Designing a nanobody against a LuxR-type protein

The target is a protein from Desulfuromonadales that contains a LuxR-type helix-turn-helix domain.

Target sequence: MSVNLVIFGRTYLFAEGLARLLSDSVNYQIVGIACDDDDMKALLRKNNIDIVVTDHPECCSLLEAVLGTGHPKILLLSDNDKNPLLYDELKEMISKGLAGIMPKMGDSQLLKKAILKLQSGEFWIDHKTIGSILTNFNQEQKKISLTKKEKEILKYVCSGESNKSIAEKLFISEQTVKSHCNHLFKKFGVPNRMKLAIIAAKFTATSTHKSNLSTNGQLQ

Starting nanobody: QVKLQESGGGLVQPGESLTLSCAVSVRSFILLNFGWYRQAPGKQREMVASITLNGITNYLDSVKGRFTVSRDNTKNTVKLQMNSLKPEDTAIYYCNAQSLNVREEGDYWGQGTQVTVSS

Modelled complex:
């Protein structure tokens, strides 16, 4: 049974190459390619689309904003080796219609298999990606203990401060800030500063107690 | 950008076969779906056959089983094999292409080739 597929790529070279790679099957048909939000919106208006194959991580949010909850299934091609997904990132993407994820540099036959699984209504997540997510989930279940210095650095990372700025504010060397950041990467199981900033926002919010004492009659 | 040139038309007897060919002049990165259309005198242009990038075909009901559309990406050609031709198949036949890249808007059309099936 044939389904309508769109490729939403960061570059036309990648999207065109992927389209040609996927053109040897009659089980699905490629109805268009796009590389920016406006072009993707144009395809959504003109076509009945079943599956979007994308290396745009923002695709889930875009489709939800344009089409709501009834939008096409999304297969994400990810640079997971260099930028592994956090559990909460995956949860948010799934809540916004992500139906599969695989490495961007993966096997072409595996990609075709993933598309067929999405056609049948299955979720598809490759072995390496699910392993990384389970590792991050187990770490989130464990208590993470931070030193006073690490908590201070994490707050500034969440604010978008550079290592140089943090060093100035804490009266320590830039190299010392970098060393603390590397320890934080290991403690949170994240590969880089961007992922650390994401989890820093959640860690800060989790440590903040908010009381909704409407049953006690106090105005909040 | 995309240029299409049809060939292979002509005069034939009922029951005979013809192969139409469409030579496609295109940049290597343009992804195309193709169609064959026909227009008989005094009639509207109608889609006869189509073939997508993935090779999925559709046919007008009156030509199903008699006509076969195909594409050869290595030769940049699209063909329409027309078997068991009937006088009602007499028309100018046009090759059509549509880009899959949203920034390449619009259809591309050939100049047409005459097919005449004697009555």
């Amino acid at each position: 049974m044939s389904v309508n597929l769109v490729i939403f790529g960061r570059t036309y070279l990648f999207a065109e190459g992927l389209a040609r790679l996927l053109s040897d099957s009659v089980n699905y048909q490629i109805v268009g390619i796009a590389c920016d939000d406006d072009d993707m919106k144009a395809l959504l208006r003109k076509n009945n689309i079943d599956i979007v194959v994308t290396d745009h991580p923002e695709c889930c949010s875009l489709l939800e904003a344009v089409l709501g909850t009834g939008h096409p299934k999304i297969l994400l091609l990810s640079d997971n080796d260099k930028n592994p997904l956090l559990y909460d990132e995956l949860k948010e993407m799934i809540s916004k219609g992500l139906a599969g994820i695989m490495p961007k540099m993966g096997d072409s036959q595996l990609l075709k298999k993933a598309i067929l699984k999405l056609q049948s209504g299955e979720f598809w997540i490759d072995h390496k990606t699910i392993g990384s997510i389970l590792t991050n989930f187990n770490q989130e279940q464990k208590k993470i203990s931070l030193t006073k210095k690490e908590k201070e650095i994490l707050k500034y990372v969440c604010s978008g401060e550079s290592n140089k700025s943090i060093a100035e504010k804490l009266f320590i060397s830039e190299q010392t800030v970098k060393s603390h950041c590397n320890h934080l990467f290991k403690k949170f199981g994240v590969p880089n500063r961007m992922k650390l900033a994401i989890i820093a926002a959640k860690f800060t919010a989790t440590s903040t107690h908010k009381s909704n004492l409407s049953t006690n009659g106090q105005l909040q | 950008q995309v240029k299409l040139q049809e060939s292979g038309g002509g005069l034939v007897q009922p029951g005979e076969s013809l192969t139409l060919s469409c030579a496609v002049s295109v940049r290597s990165f343009i992804l195309l779906n193709f169609g064959w259309y026909r227009q008989a005198p005094g009639k509207q242009r109608e889609m006869v056959a189509s073939i997508t990038l993935n090779g999925i075909t559709n046919y007008l009901d009156s030509v199903k089983g008699r006509f076969t559309v195909s594409r050869d990406n290595t030769k940049n050609t699209v063909k329409l094999q027309m078997n068991s031709l009937k006088p009602e198949d007499t028309a100018i036949y046009y090759c059509n292409a549509q880009s899959l890249n949203v920034r390449e808007e619009g259809d591309y059309w050939g100049q047409g080739t005459q097919v005449t099936v004697s009555s």

The site combines helical target residues (Y12, E16, A19, R20, L22, S23, D39, L43), a short strand (Y28 to I30) and the loops on either side of it (D24 to V26, V31 to A34). The nanobody meets this surface with all three of its binding loops, CDR1, CDR2 and CDR3. Its positions are numbered sequentially along the chain, without an antibody numbering scheme.

Every structure and every effect on binding described here comes from computation, with nothing measured. Each design mutates the incumbent, the best sequence so far, and is compared with it. Mutated positions always belong to the binder.

1. The first mutation is N to F at position 54, in CDR2. The asparagine hydrogen-bonds to the backbone of target L22, S25, Y28 and I30 and rests against S23 and Q29. Predicted affinity decreases sharply, and no reliable pose emerges. An amide can both donate and accept hydrogen bonds, whereas a phenyl ring is bulkier and probably leaves these backbone groups without a partner.

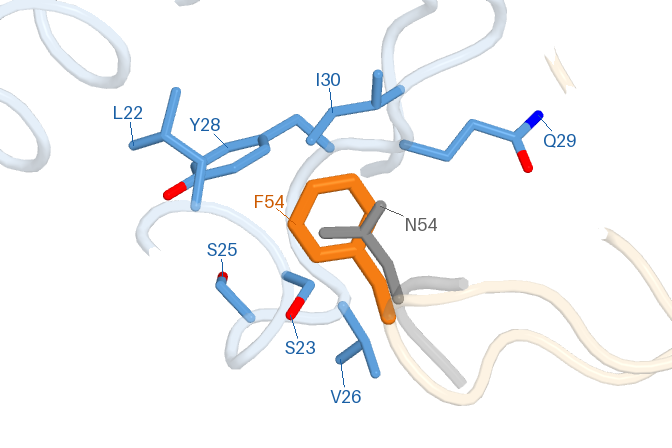
N to F at position 54, superimposed on the incumbent's pose near target L22, S25, Y28 and I30, with the old side chain gray, the new one orange and target residues blue. Throughout, dashed lines are the polar contacts of just the one model drawn; only those that persist from model to model count as bonds in the text.

2. This design pairs I to S at position 56, in CDR2, with V to F at position 102, in CDR3. The isoleucine touches target V26 and Q29, and the valine touches D39 and L43. The pair underperforms badly in silico and cannot be placed with confidence. Serine gives up nonpolar surface and phenylalanine may crowd its neighbors, so either could be responsible.

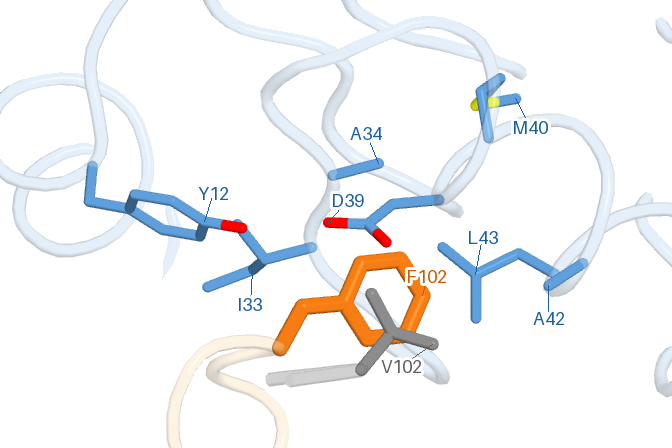
V to F at position 102, beside target I33, D39 and L43.

3. In CDR1, the mutation is S to N at position 28, where the serine takes part in a backbone hydrogen bond with target R20. The calculation strongly disfavors it and finds no dependable arrangement of the complex. Asparagine could in principle keep such a bond, so the contacts do not explain the result.

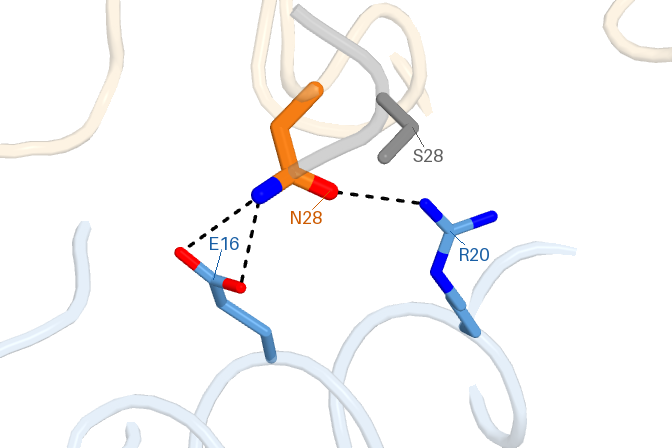
S to N at position 28, near target E16 and R20.

4. Next is R to I at position 103, in CDR3. The arginine lies against target Y12 and D39 and forms salt bridges with D36 and D39. The variant is a far poorer predicted binder, with an uncertain pose. The likely cost is the loss of a long, positively charged side chain beside two carboxylates.

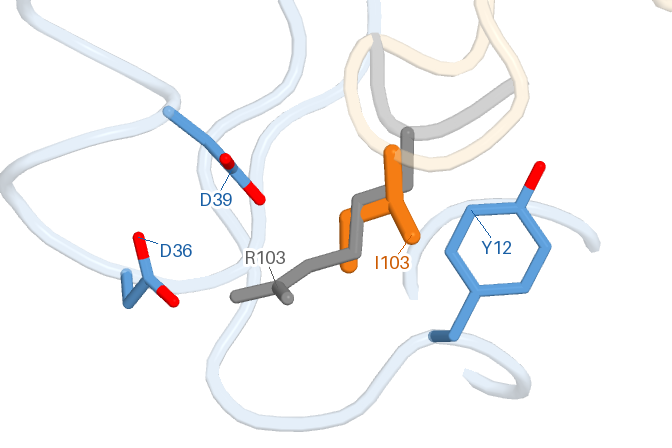
R to I at position 103, with target Y12, D36 and D39.

5. The same arginine, with its Y12 contact and its salt bridges to the target, now undergoes R to P at position 103. Predicted affinity decreases steeply, again without a trustworthy pose. Proline restricts the backbone, but it also shares isoleucine's lack of charge, which offers the simplest explanation for both results.

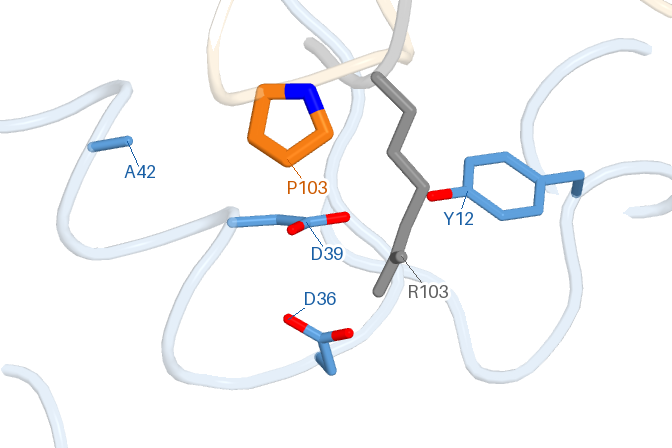
R to P at position 103, with target Y12, D36 and D39.

6. Here S to Y at position 28 accompanies N to H at position 54. The serine has its backbone bond to target R20, and the asparagine its network with the backbone of L22, S25, Y28 and I30. The combination is heavily disfavored by the calculation, which settles on no binding mode. Histidine can form hydrogen bonds, though perhaps with the wrong geometry here. Both positions have already proved sensitive, so the cause cannot be assigned.

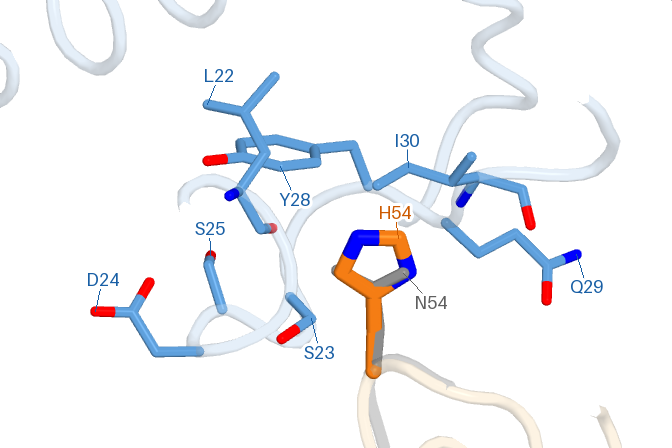
N to H at position 54, superimposed on the incumbent's pose near target L22, S25, Y28 and I30.

7. The mutation G to T at position 55 replaces a CDR2 glycine that only grazes target V26. This design underperforms in silico. Threonine likewise just brushes V26. Binder L31 gains contact with target A19 and binder N54 bonds to the backbone of S23, while binder I30 loses its backbone bond to R20. These shifts give no clear explanation, although a branched residue may strain a turn that suits glycine.

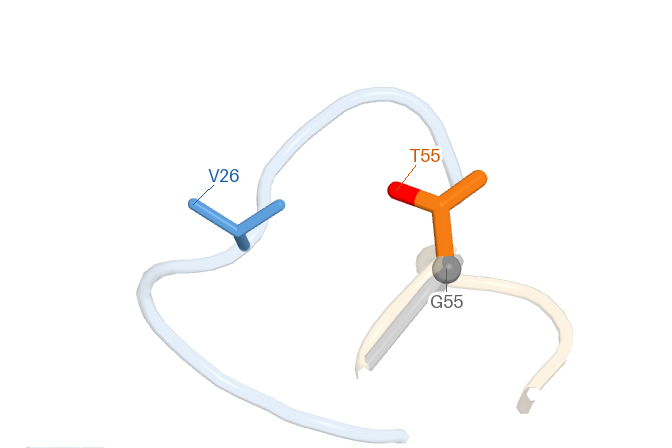
G to T at position 55, next to target V26.

8. Two CDR3 mutations come together, V to A at position 102 and R to K at position 103. The valine touches target D39 and L43, and the arginine touches Y12 and pairs with D36 and D39. Predicted affinity increases, making this the new incumbent. Alanine keeps the valine's contacts and adds a main-chain hydrogen bond with target I33, while lysine retains Y12 and both salt bridges. In CDR1, binder I30 loses its bond to R20, and binder L31 leaves R20 and I33. Smaller side chains may let CDR3 settle closer with its charge intact, but neither mutation can be credited alone.

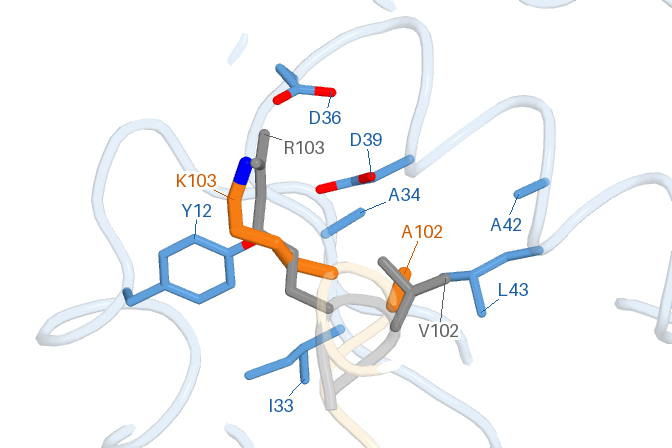
V to A at position 102 and R to K at position 103, among target Y12, I33, D36, D39 and L43.

9. Back in CDR1, the mutation is L to P at position 31, where the leucine now touches only target E16. The variant outperforms the incumbent in silico and replaces it. Proline contacts both E16 and A19, while binder F29 gains target R20 and binder L100 gains target I30. The compact ring plausibly fits close to the helix and steadies the loop.

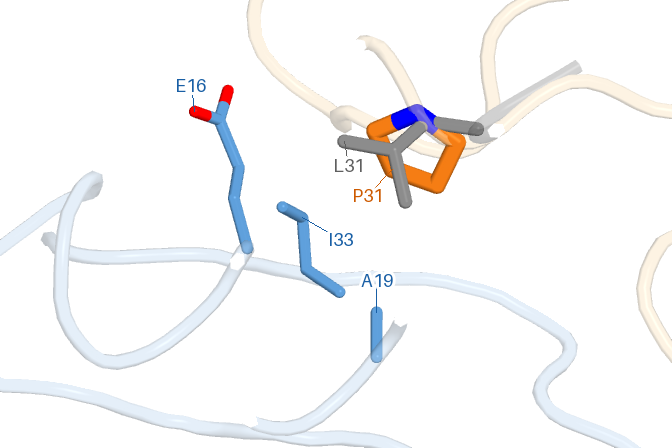
L to P at position 31, facing target E16, A19 and I33.

10. This design combines L to F at position 100 with K to W at position 103, both in CDR3. The leucine sits against target I30 and V31 and makes a main-chain hydrogen bond with I33. The lysine touches Y12 and D39 and bridges to D36 and D39. The result is a much poorer predicted binder with no credible pose. Losing the charge at 103 fits the earlier pattern, so little can be concluded about the phenylalanine.

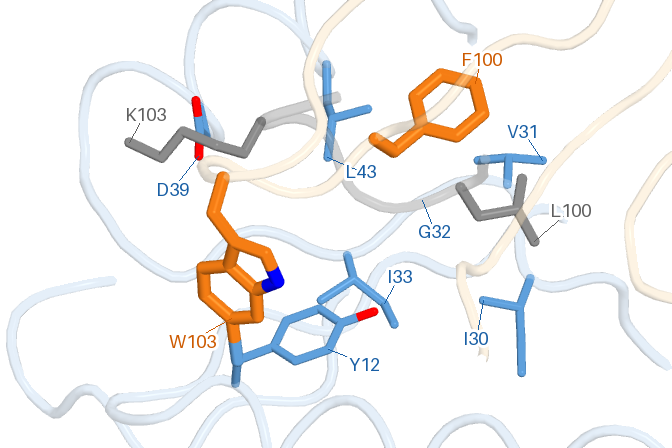
L to F at position 100 and K to W at position 103, near target Y12, I30, V31, I33 and D39.

11. Now F to E at position 29, in CDR1, joins L to M at position 100. The phenylalanine leans on target R20, and the leucine on I30 and V31, with its backbone bonded to I33. Predicted affinity decreases greatly, and the binder's placement becomes uncertain. Glutamate might pair with R20, but it removes a ring and brings negative charge near target E16. Flexible methionine may also fit less snugly than leucine, and the two effects cannot be separated.

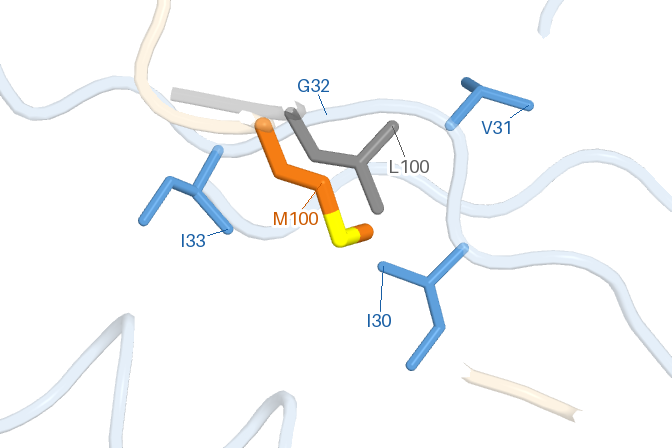
L to M at position 100, along target I30 to I33.

12. The mutation Q to E at position 98 alters a CDR3 residue with no persistent target contact. Predicted affinity is essentially unchanged, and the incumbent stays. Glutamate makes no lasting contact either, which is probably why its charge matters so little.

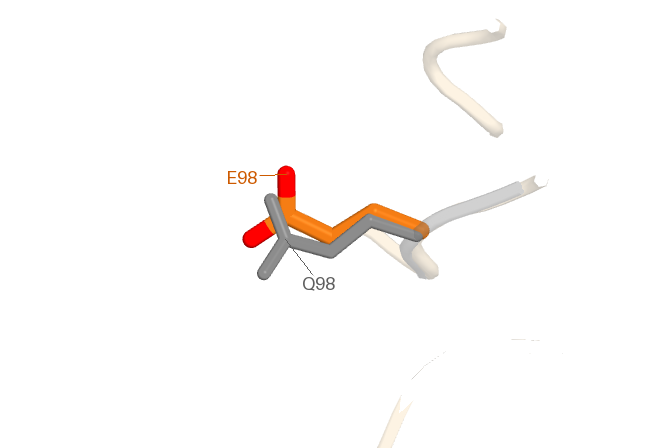
Q to E at position 98, with no target residue close enough to draw.

13. The next pair is F to Y at position 29 and L to R at position 100. In the incumbent these touch target R20 and the I30–V31 patch, respectively. The design underperforms by a wide margin in silico. Tyrosine contacts E16 and R20. Arginine keeps the main-chain bond with I33 but loses the packing against I30 and V31, and binder L53 loses target A19. Placing a charge at a nonpolar patch is the more likely problem.

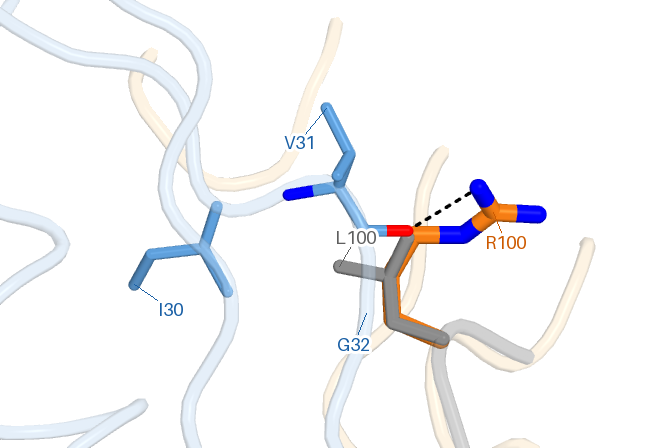
L to R at position 100, beside target I30, V31 and G32.

14. With A to P at position 102, the residue replaced is the alanine that bonds to the backbone of target I33 and touches D39 and L43. The calculation disfavors the change. Proline keeps only D39, and binder N101 loses a hydrogen bond to target Y12. Proline has no backbone NH to donate and limits the loop's shape, which probably disrupts the pairing with I33.

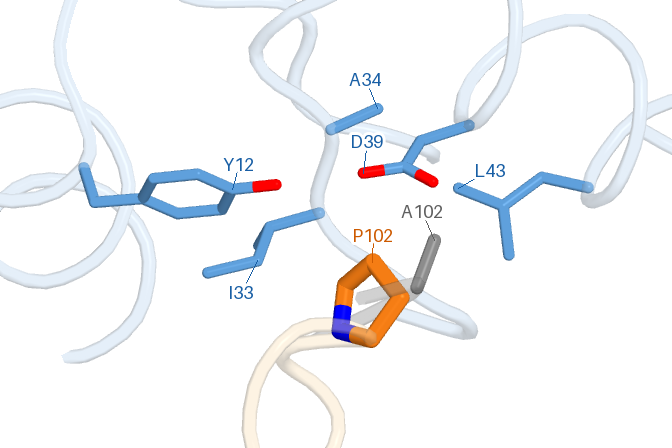
A to P at position 102, near target Y12, I33, D39 and L43.

15. This design carries L to N at position 53, in CDR2, and A to W at position 102. The leucine covers target A19, S23 and I30, and the alanine lies by I33, D39 and L43. It is a far poorer predicted binder, lacking any convincing pose. Asparagine puts a polar group on a largely nonpolar surface, and tryptophan may be too large, like the earlier phenylalanine at 102. Neither is tested alone.

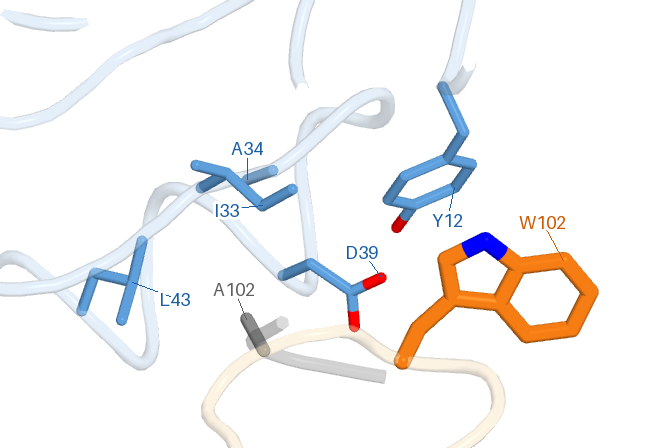
A to W at position 102, superimposed on the incumbent's pose near target I33, D39 and L43.

16. The mutation I to L at position 56 exchanges isomers where the binder touches target V26 and Q29. Predicted affinity increases, and this design becomes the incumbent. Leucine keeps only Q29, but binder T52 now hydrogen-bonds to that glutamine, and binder P31 reaches target I33. Moving the side chain's branch away from the backbone may allow the loops to seat better.

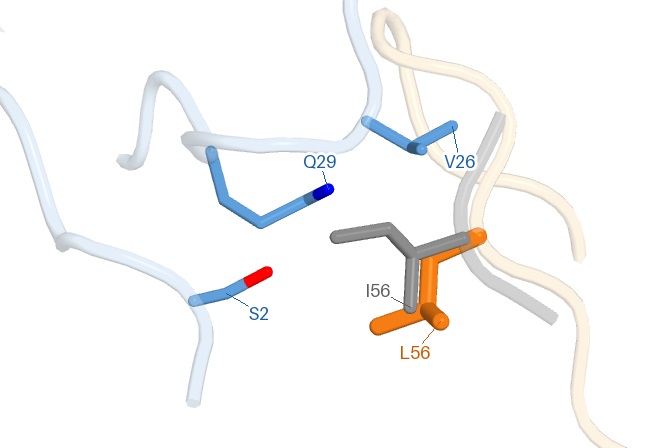
I to L at position 56, near target V26 and Q29.

17. With N to S at position 54, a smaller polar residue replaces the asparagine bonded to the backbone of target L22, S25, Y28 and I30. The calculation strongly disfavors it. Serine retains just the Y28 bond and the S23 contact. Binder F29 also loses target A19, and binder L53 loses target I30. Together with the phenylalanine and histidine variants, this suggests that the site needs the amide's particular reach and geometry.

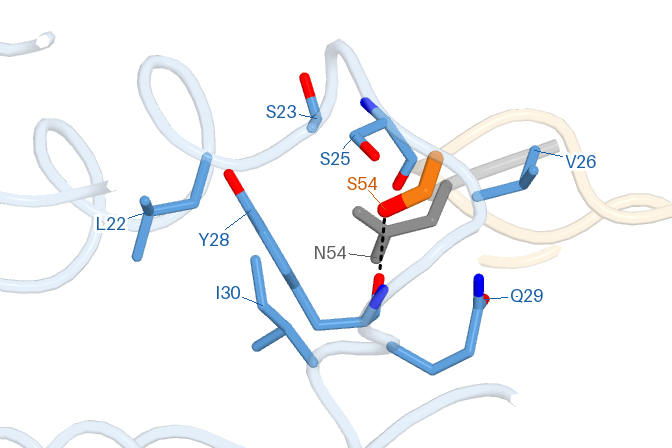
N to S at position 54, among target L22, S23, S25, Y28 and I30.

18. Here F to Y at position 29 is paired with E to A at position 105, in CDR3. The phenylalanine touches target E16, A19 and R20, while the glutamate has no stable contact. The design performs about as well as the incumbent in silico and is not carried forward. Tyrosine keeps E16 and R20, and alanine stays clear of the target. Binder P31 loses E16, and binder L100 loses target I30. Tyrosine thus seems tolerated, which points to the arginine as the main liability in design 13.

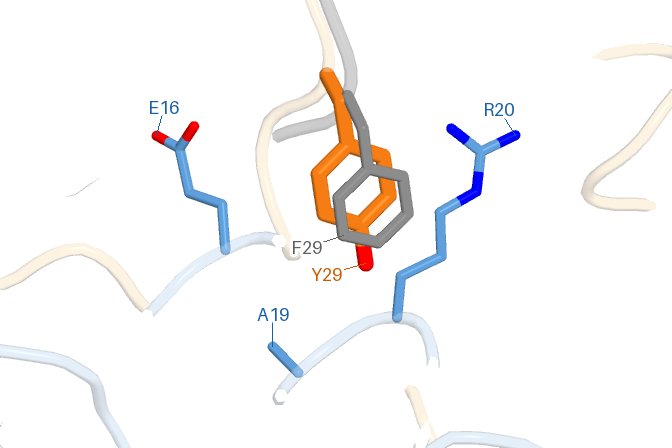
F to Y at position 29, against target E16, A19 and R20.

The best overall is design 16, which carries L to P at position 31, I to L at position 56, V to A at position 102 and R to K at position 103. It is a far better predicted binder than the starting nanobody, although confidence in its modelled interface is only moderate.

Final sequence: QVKLQESGGGLVQPGESLTLSCAVSVRSFIPLNFGWYRQAPGKQREMVASITLNGLTNYLDSVKGRFTVSRDNTKNTVKLQMNSLKPEDTAIYYCNAQSLNAKEEGDYWGQGTQVTVSS

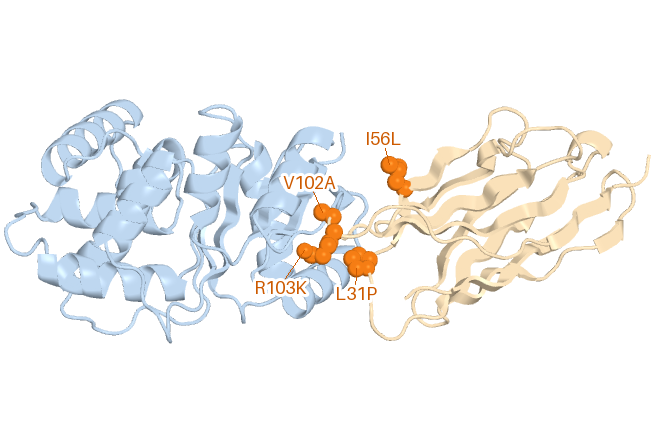
The final complex, with the target pale blue, the binder pale orange and the side chains that differ from the start as orange spheres.

Against this target, the predictions favor asparagine at binder position 54, bonded to the backbone of target L22, S25, Y28 and I30. Around it they favor leucine at 53, over A19, S23 and I30, and leucine at 56, which joins binder T52 in contacting Q29. In CDR1 they favor proline at 31 and an aromatic ring at 29, facing the helix that carries target E16, A19 and R20.

In CDR3, the preferred pattern is leucine at 100 against target I30 and V31, asparagine at 101 bonded to Y12, and a small residue at 102, with the backbones of 100 and 102 both pairing with I33. A positive side chain is favored at 103, near target D36 and D39, although the final model shows that lysine contacting only Y12.

The predictions argue against replacing binder N54, removing the charge at 103, or introducing asparagine at 28, threonine at 55 or proline at 102. Bulky rings at 102, polar residues at 53 or 56, glutamate at 29 and replacements for leucine at 100 also look unfavorable, though that evidence comes only from paired mutations. Binder positions 98 and 105, which make no lasting contact, appear to matter little.